# Mutations in a minibinder against a pentatricopeptide repeat protein

The target was a pentatricopeptide repeat-containing protein from Bdelloidea, and the sequence used may represent a single domain of it. The site lay toward the N-terminal end of that sequence, on a mostly helical surface with both nonpolar and polar side chains.

Target sequence: MGMQAIALFHQIPRELLGEATYVCALNACSHSGLVGEARLIFKNIEMKTMRIYSTMIDCLSRASAFDQAQELIDEYERNHSPESTMYMALLSGARNAKNVYLSQNIYDRMKKLFPERKDPLVSAAVLLANVYASSVQRNPIENPD

The starting design was an 82-residue minibinder: MKEKIKKALVATILLMLYVSADELIPTLKKVSEKYEKAKKVFDFIVKNYGDDEKIAENIAKVFDDFTEEDLKETYKLLLENR

Predicted starting complex, target first:
């Protein structure tokens, strides 16, 4: 499936490629575990939109390549305001990896970066709560109730 | 130009089918509501849903009676409504 999709992407004439086709191709690579191919496609996109960056960051986050995902966030932020969607992607990946420390760190950074963005912060808090709820840490000792 | 747009349209539909068929069908429904001739594409995909090989082998034929304008408009709407 994924290799078929990637081959189809390469058959599309370059002048007819658009944001939606790039996003689909990056997602196809992500679902196939072909992160290297995704990076090559991303590198060759001439006009990288916020959606294209967000998609690549999500791809890297799903692969637990959190340092690389952060590098792309930093690259985007050289010329743009921070976007909560990119941090949500990072947090979702950290939650999927069950990394409580990283998840908490990302959430704390979102509170500092987006203090007035209540809907994204509520969504982030839900993801963070999910990580804590899935932790194998239980109430200590004893006492049932 | 007509053949290039047709190739891009076929490839994009198959790419969307392989990545997320659940998103393709609603997208094609929206496209067909905005451009009636695109309903042929929506109907073909719905009719053959689940048989990816049959879709891949026959999707290009769906466009045999599309003009270049039909192809351009369908492709534009497909990308806009994803």
């Amino acid at each position: 499936m994924g290799m078929q999709a990637i081959a189809l992407f390469h058959q599309i004439p370059r002048e007819l490629l658009g944001e939606a086709t790039y996003v689909c191709a990056l997602n196809a690579c992500s679902h196939s575990g072909l992160v290297g191919e995704a990076r090559l496609i991303f590198k060759n996109i001439e006009m990288k939109t916020m959606r294209i960056y967000s998609t690549m960051i999500d791809c890297l986050s799903r692969a637990s390549a959190f340092d690389q995902a952060q590098e792309l966030i930093d690259e985007y932020e050289r010329n743009h305001s921070p976007e909560s969607t990119m941090y949500m992607a990072l947090l979702s990946g950290a939650r999927n990896a069950k990394n409580v420390y990283l998840s908490q760190n990302i959430y704390d950074r979102m509170k500092k970066l987006f203090p007035e963005r209540k809907d994204p912060l509520v969504s982030a808090a839900v993801l963070l709560a999910n990580v804590y709820a899935s932790s194998v840490q239980r109430n200590p000792i004893e006492n049932p109730d | 130009m007509k053949e290039k747009i047709k190739k891009a349209l076929v490839a994009t539909i198959l790419l969307m089918l392989y990545v997320s068929a659940d998103e393709l069908i609603p997208t094609l429904k929206k496209v067909s509501e905005k451009y009636e001739k695109a309903k042929k594409v929506f109907d073909f995909i719905v009719k053959n849903y689940g048989d990816d090989e049959k879709i891949a082998e026959n999707i290009a034929k769906v466009f045999d009676d599309f003009t270049e304008e039909d192809l351009k408009e369908t492709y534009k709407l497909l990308l806009e409504n994803r």

All structures and effects on binding reported here were computed rather than measured. Each mutant was made from the best design so far, called the incumbent, and compared with it.

## Binder contacts around target Leu16 and Ala28

The first mutant carried isoleucine in place of Ala8, a residue of binder helix 1 that rested against target Ile12 and Leu16. It was predicted to bind more weakly than the starting design. The mutant could not be placed reliably on the target, so its contacts were unknown. A bulky, β-branched side chain may not have fitted where a methyl group had allowed a close approach.

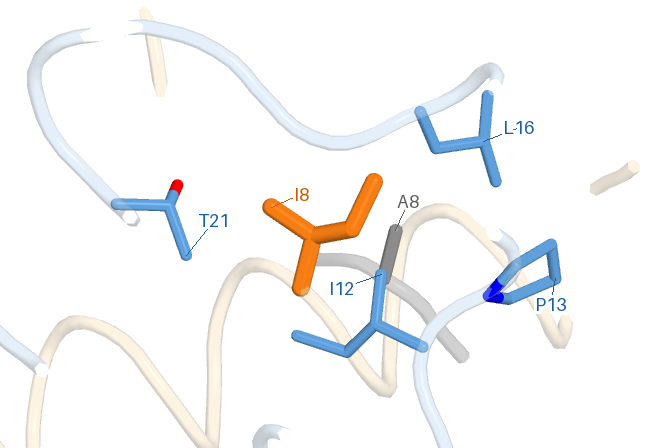
Isoleucine in place of binder Ala8 near target Ile12, Pro13, Leu16 and Thr21, with the old side chain in gray, the new one in orange and target residues in blue. The close-ups each come from a single predicted structure, whose polar contacts are dashed; a bond that most other predictions lack is treated as absent in the text.

In binder helix 5, phenylalanine was put in place of Tyr75, which lay against target Leu16 and formed a hydrogen bond to its backbone. The predicted effect was negative. No dependable model of the complex emerged, but phenylalanine differs from tyrosine only in lacking the hydroxyl, which pointed to loss of the hydrogen bond as the likely cause.

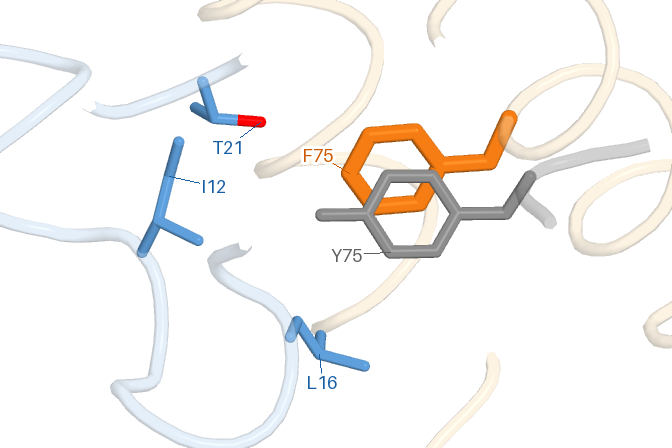
Phenylalanine in place of binder Tyr75, with target Ile12, Leu16 and Thr21.

Leucine was next tried in place of Val19, a helix 1 residue in contact with target Asn27 and Ala28. This mutant scored below the starting design, which remained the incumbent. Its position on the target was uncertain. One possible explanation was that the space beside the target helix accommodated valine but not a longer side chain.

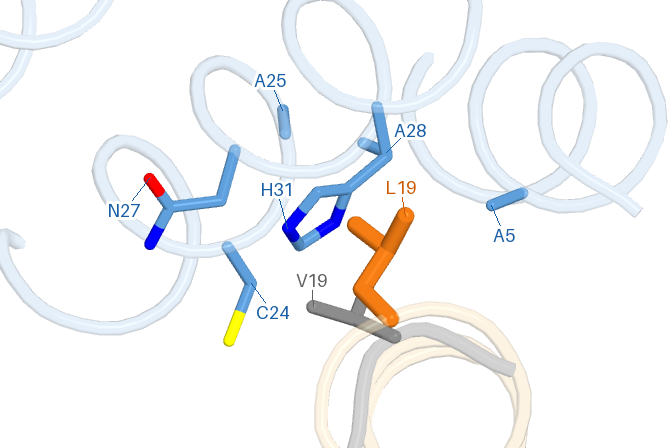
Leucine in place of binder Val19, with the mutant superimposed on the earlier design's pose near target Cys24, Asn27, Ala28 and His31.

## The face toward the target's N-terminal segment

Another mutant had leucine in place of Lys7, which sat in binder helix 1 and only grazed target Gln11. It was predicted to bind more tightly and became the incumbent. Leu7 packed against target Leu8 and Gln11, suggesting that a nonpolar side chain covered this patch better than a flexible, charged one. Elsewhere, binder Leu14 reached target Ala5, binder Leu15 reached target Ile6, and binder Tyr75 gained a hydrogen bond to target Thr21, while binder Arg82 lost contact with target Ala20.

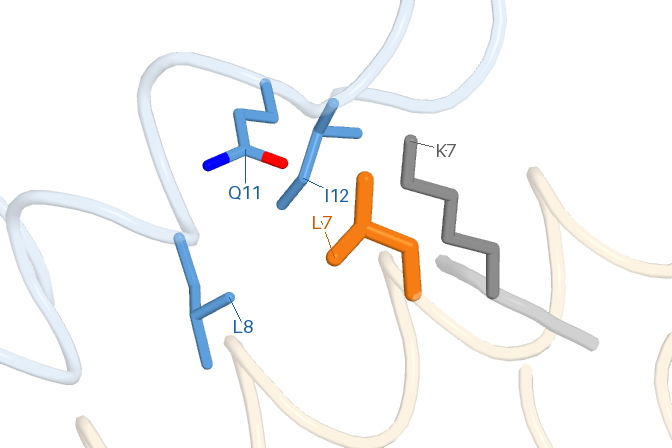
Leucine in place of binder Lys7, with target Leu8, Gln11 and Ile12.

With Leu7 retained, isoleucine was introduced in place of Ala56, a helix 4 residue in marginal contact with target Gln4. The mutant came out behind in the prediction. Ile56 packed against target Met1 and Gln4, so the added contact did not account for the result. The larger side chain may have been awkward to accommodate at this edge of the interface.

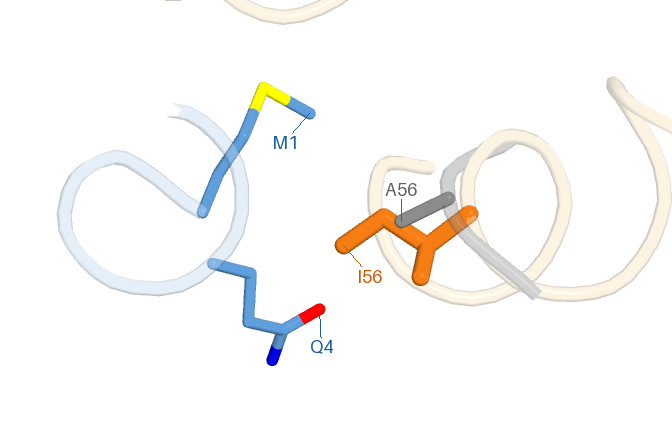
Isoleucine in place of binder Ala56, with target Met1 and Gln4.

A double mutant in helix 1 combined isoleucine in place of Val10 with histidine in place of Tyr18. Val10 had scarcely reached target Leu8, whereas Tyr18 had contacted target Met1, Gly2, Ala28 and His31 and formed a hydrogen bond with target Ser32. This design was expected to be a weaker binder than the incumbent. Ile10 remained peripheral, and His18 kept the hydrogen bond and most of the packing but lost target His31. The smaller, more polar ring may have filled the site less well, although neither mutation was tested alone.

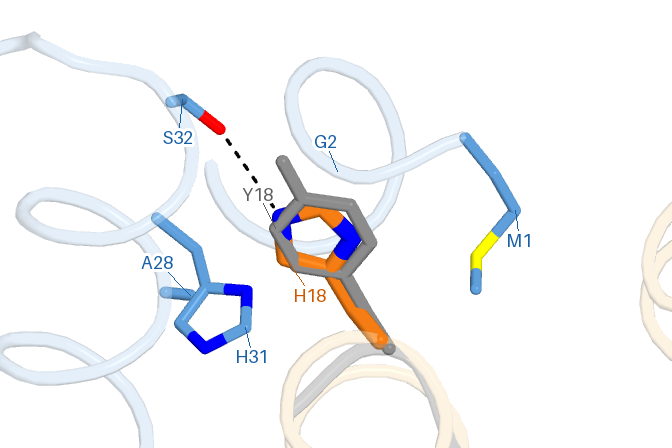
Histidine in place of binder Tyr18, with target Met1, Gly2, Ala28, His31 and Ser32.

Near the start of binder helix 1, methionine was tested in place of Lys4, which leaned on Pro13 in a target loop. The mutant scored below the incumbent. Met4 touched the same proline, and the contacts offered no explanation for the difference.

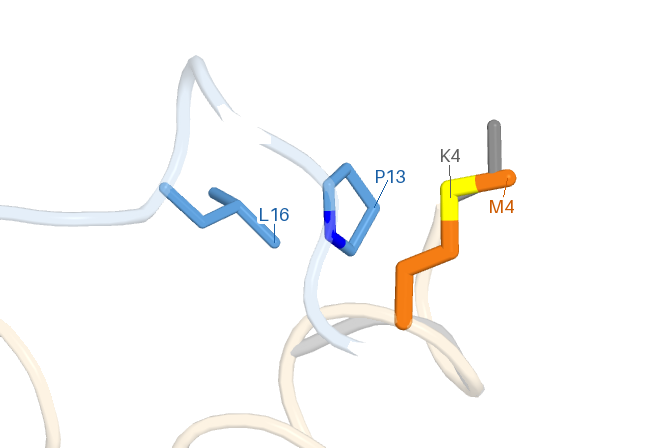
Methionine in place of binder Lys4, with target Pro13 and Leu16.

## The middle of the site

Valine was put in place of Leu15, which projected from binder helix 1 among target Ala5, Ile6, Phe9, Cys24 and Ala25. The predicted effect was strongly negative. The complex could no longer be modelled with confidence. Valine is shorter than leucine and branches closer to the backbone, so it probably failed to reach into this nonpolar pocket between target helices.

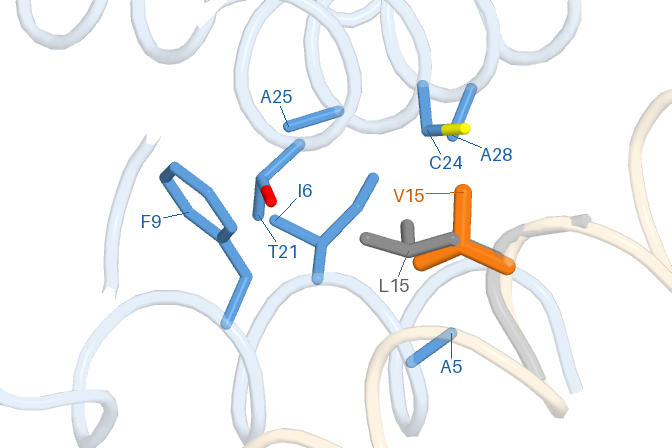
Valine in place of binder Leu15, with target Ala5, Ile6, Phe9, Cys24 and Ala25.

The next mutant paired isoleucine in place of Leu17 with proline in place of Val19. Leu17 had touched target Met1, and Val19 had touched target Asn27 and Ala28. The pair came out behind the incumbent in the prediction. Ile17 made no consistent target contact, and Pro19 lay against target His31 instead of valine's partners. Binder Ala56 gained contact with target Met1, while binder Tyr18 lost its hydrogen bond to target Ser32. Proline lacks a backbone amide hydrogen and may have distorted the helix, but its effect could not be separated from that of Ile17.

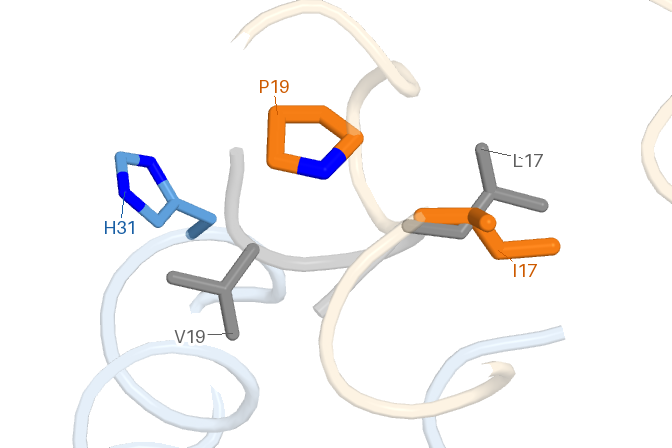
Proline in place of binder Val19 and isoleucine in place of binder Leu17, with the old binder superimposed on the new pose beside target His31.

Methionine was then tried in place of Leu15, the binder residue surrounded by target Ala5, Ile6, Phe9, Cys24 and Ala25. This mutant was expected to be a stronger binder, and Met15 was carried forward with Leu7. The new side chain gave up target Ile6, kept the other partners and added target Ala28. Together with the valine result, this suggested that the pocket rewarded reach, with a long, unbranched side chain adapting best to its shape.

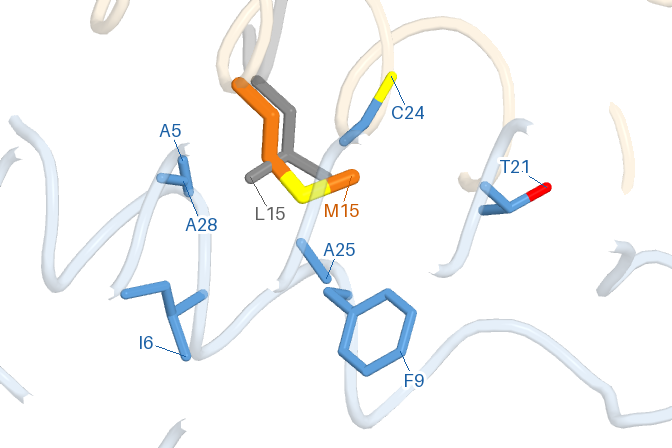
Methionine in place of binder Leu15, with target Ala5, Ile6, Phe9, Cys24, Ala25 and Ala28.

## The binder's C-terminal region and the flanks of helix 1

At the binder's C-terminus, tyrosine was introduced in place of Arg82, a loop residue that touched target Cys24 and held its positive charge close to target Arg51. The mutant scored above the incumbent and replaced it. Tyr82 packed against target Ala20, Val23, Cys24 and Arg51, and made a backbone hydrogen bond with that arginine. Relief of charge repulsion was a likely reason for the gain, although this comparison alone could not distinguish it from the added packing.

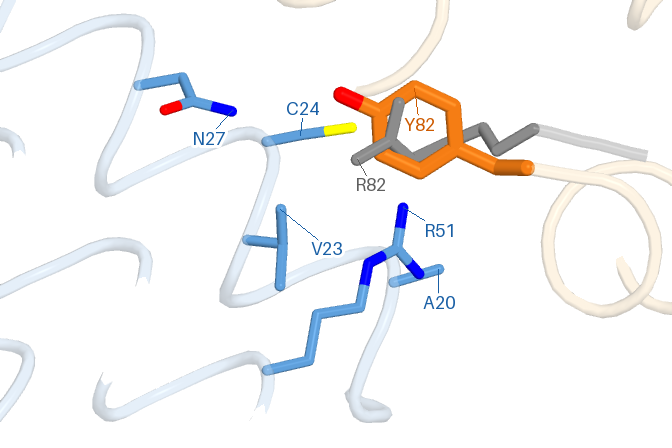
Tyrosine in place of binder Arg82, with target Ala20, Val23, Cys24, Asn27 and Arg51.

Serine was examined in place of Tyr75, the helix 5 residue that engaged target Leu16 through both packing and a hydrogen bond to its backbone. The mutant was predicted to bind far more weakly. Ser75 had no stable contact with the target, and binder Tyr82 lost its packing against target Ala20, Val23 and Arg51. New contacts from binder Tyr18 to target Ser32 and from binder Tyr82 to target Asn27 did not compensate. Since phenylalanine had also fallen behind, the position appeared to need both the ring and a hydroxyl held at its far end.

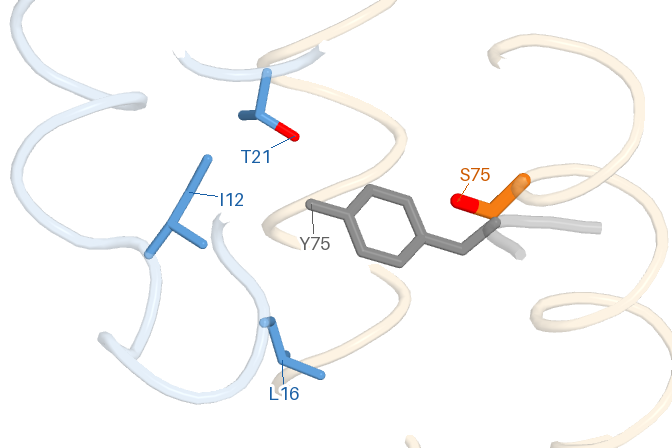
Serine in place of binder Tyr75, with target Ile12, Leu16 and Thr21.

Back in helix 1, glutamate was put in place of Val19, which still rested on target Asn27 and Ala28. The predicted effect was negative. Glu19 formed a hydrogen bond with target Asn27 and packed against it and target His31, but no longer touched target Ala28. Binder Tyr82 also bonded to target Asn27, whereas binder Tyr18 lost its contact with target Ala28 and its hydrogen bond to target Ser32. The long, charged side chain may have won its own polar contact at the expense of its neighbor's fit.

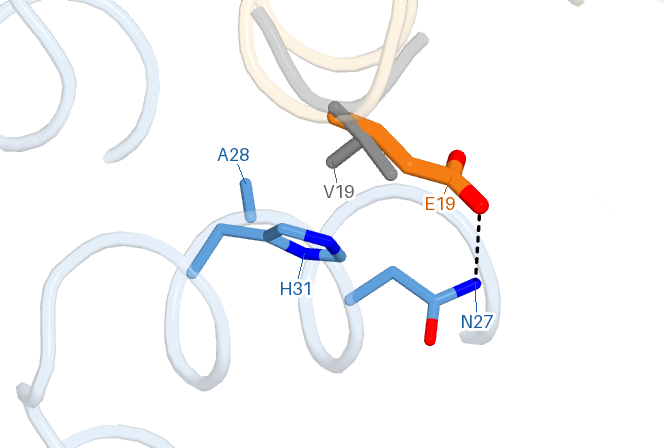
Glutamate in place of binder Val19, with target Asn27, Ala28 and His31.

A further mutant carried glutamine in place of Tyr82, which had covered target Ala20, Val23, Cys24 and Arg51 and made a backbone hydrogen bond with the arginine. It scored about level with the incumbent, and tyrosine was kept. Gln82 only brushed target Ala20, Cys24 and Arg51, while binder Leu14 gained contact with target Gln4 and binder Tyr18 with target Ser32. The ring's packing thus seemed dispensable, implying that the earlier gain came mainly from removing the binder's arginine.

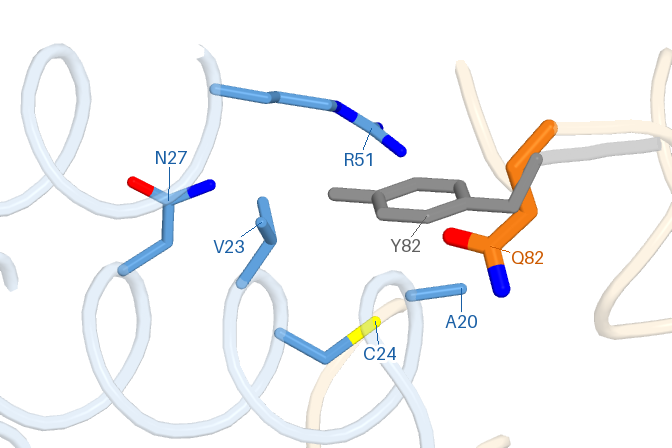
Glutamine in place of binder Tyr82, with target Ala20, Val23, Cys24, Asn27 and Arg51.

Tyrosine was tested in place of Lys4, the binder's contact with target Pro13. Predicted binding was essentially unchanged, and lysine stayed. Tyr4 lay against the same proline, binder Met1 reached target Leu16, and binder Tyr82 formed a hydrogen bond with target Asn27. The contacts did not clearly explain why tyrosine was tolerated when methionine, in an earlier incumbent, had not been.

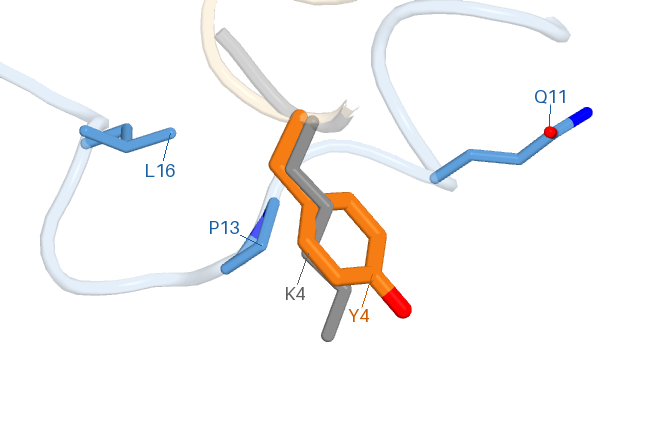
Tyrosine in place of binder Lys4, with target Gln11, Pro13 and Leu16.

Two mutations were then made together in helix 1, valine in place of Ile5 and valine in place of Thr12. Both original residues made only glancing contacts, Ile5 with target Leu16 and Thr12 with target Ile12, Thr21 and Cys24. The mutant came out ahead in the prediction and became the incumbent. Val5 still only grazed target Leu16, as Val12 did target Thr21 and Cys24. Binder Tyr18 exchanged packing on target Ala28 for target Ser32, binder Tyr82 gained a hydrogen bond to target Asn27, and binder Met16 lost contact with target Cys24. Replacing threonine's hydroxyl with a methyl group may have suited the largely nonpolar surroundings, or the helix may have settled differently, but neither mutation could be credited individually.

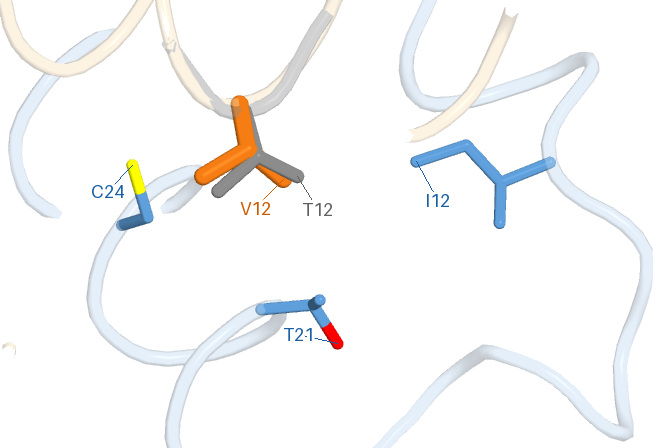
Valine in place of binder Thr12, with target Ile12, Thr21 and Cys24.

In this background, methionine was put in place of Tyr82, which packed against target Ala20, Val23, Cys24 and Arg51 and had hydrogen bonds with target Asn27 and Arg51. The predicted effect was roughly neutral, so the incumbent stood. Met82 retained only the packing against target Ala20 and Cys24. Like the glutamine mutant, it suggested that being uncharged mattered more here than any particular contact.

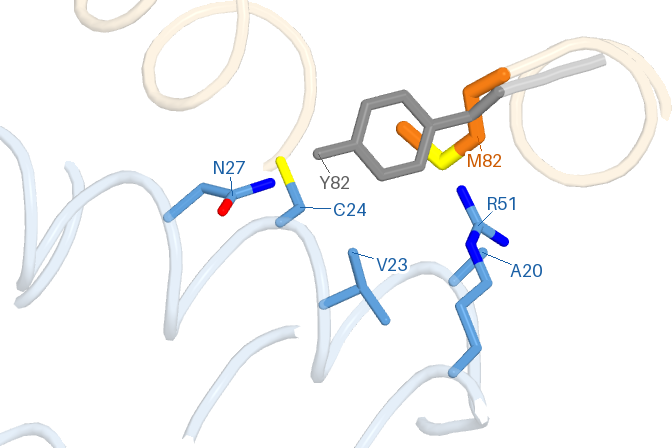
Methionine in place of binder Tyr82, with target Ala20, Val23, Cys24, Asn27 and Arg51.

## The interface as a whole

The best design carried valine in place of Ile5, leucine in place of Lys7, valine in place of Thr12, methionine in place of Leu15 and tyrosine in place of Arg82. It was predicted to bind far more tightly than the starting design, and its interface was modelled with confidence.

Final sequence: MKEKVKLALVAVILMMLYVSADELIPTLKKVSEKYEKAKKVFDFIVKNYGDDEKIAENIAKVFDDFTEEDLKETYKLLLENY

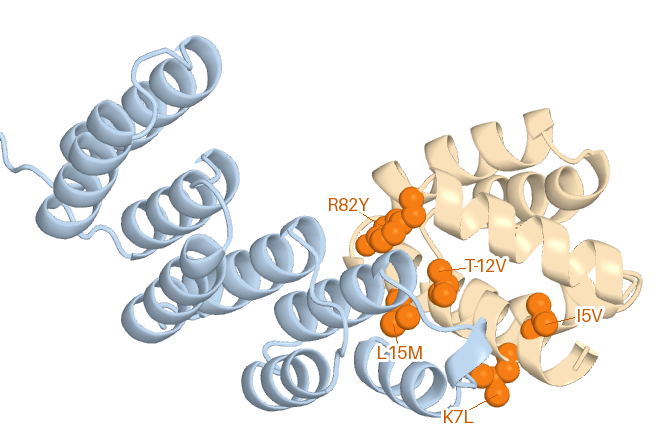
The whole final complex, with the target in pale blue, the binder in pale orange and side chains that differ from the starting design as orange spheres.

The predictions favored a binder that laid a mostly nonpolar face of helix 1 along the target, with side-chain size matched to each position. Binder position 15 called for a long hydrophobic residue, best served by methionine, in the pocket around target Phe9 and Cys24. Leucine was preferred to lysine at binder position 7, while compact Ala8 and Val19 outranked every replacement tried. Binder Tyr18 beside target His31 and Ser32, and the valines at binder positions 5 and 12, were also favored, though only on the evidence of double mutants.

Beyond that helix, the predictions favored tyrosine at binder position 75, where it could both pack against target Leu16 and bond to its backbone, and an uncharged residue at binder position 82. They weighed most heavily against short side chains at binder positions 15 and 75. Other features to avoid were extra bulk at binder positions 8, 19 and 56, glutamate or possibly proline at binder position 19, and a positive charge next to target Arg51.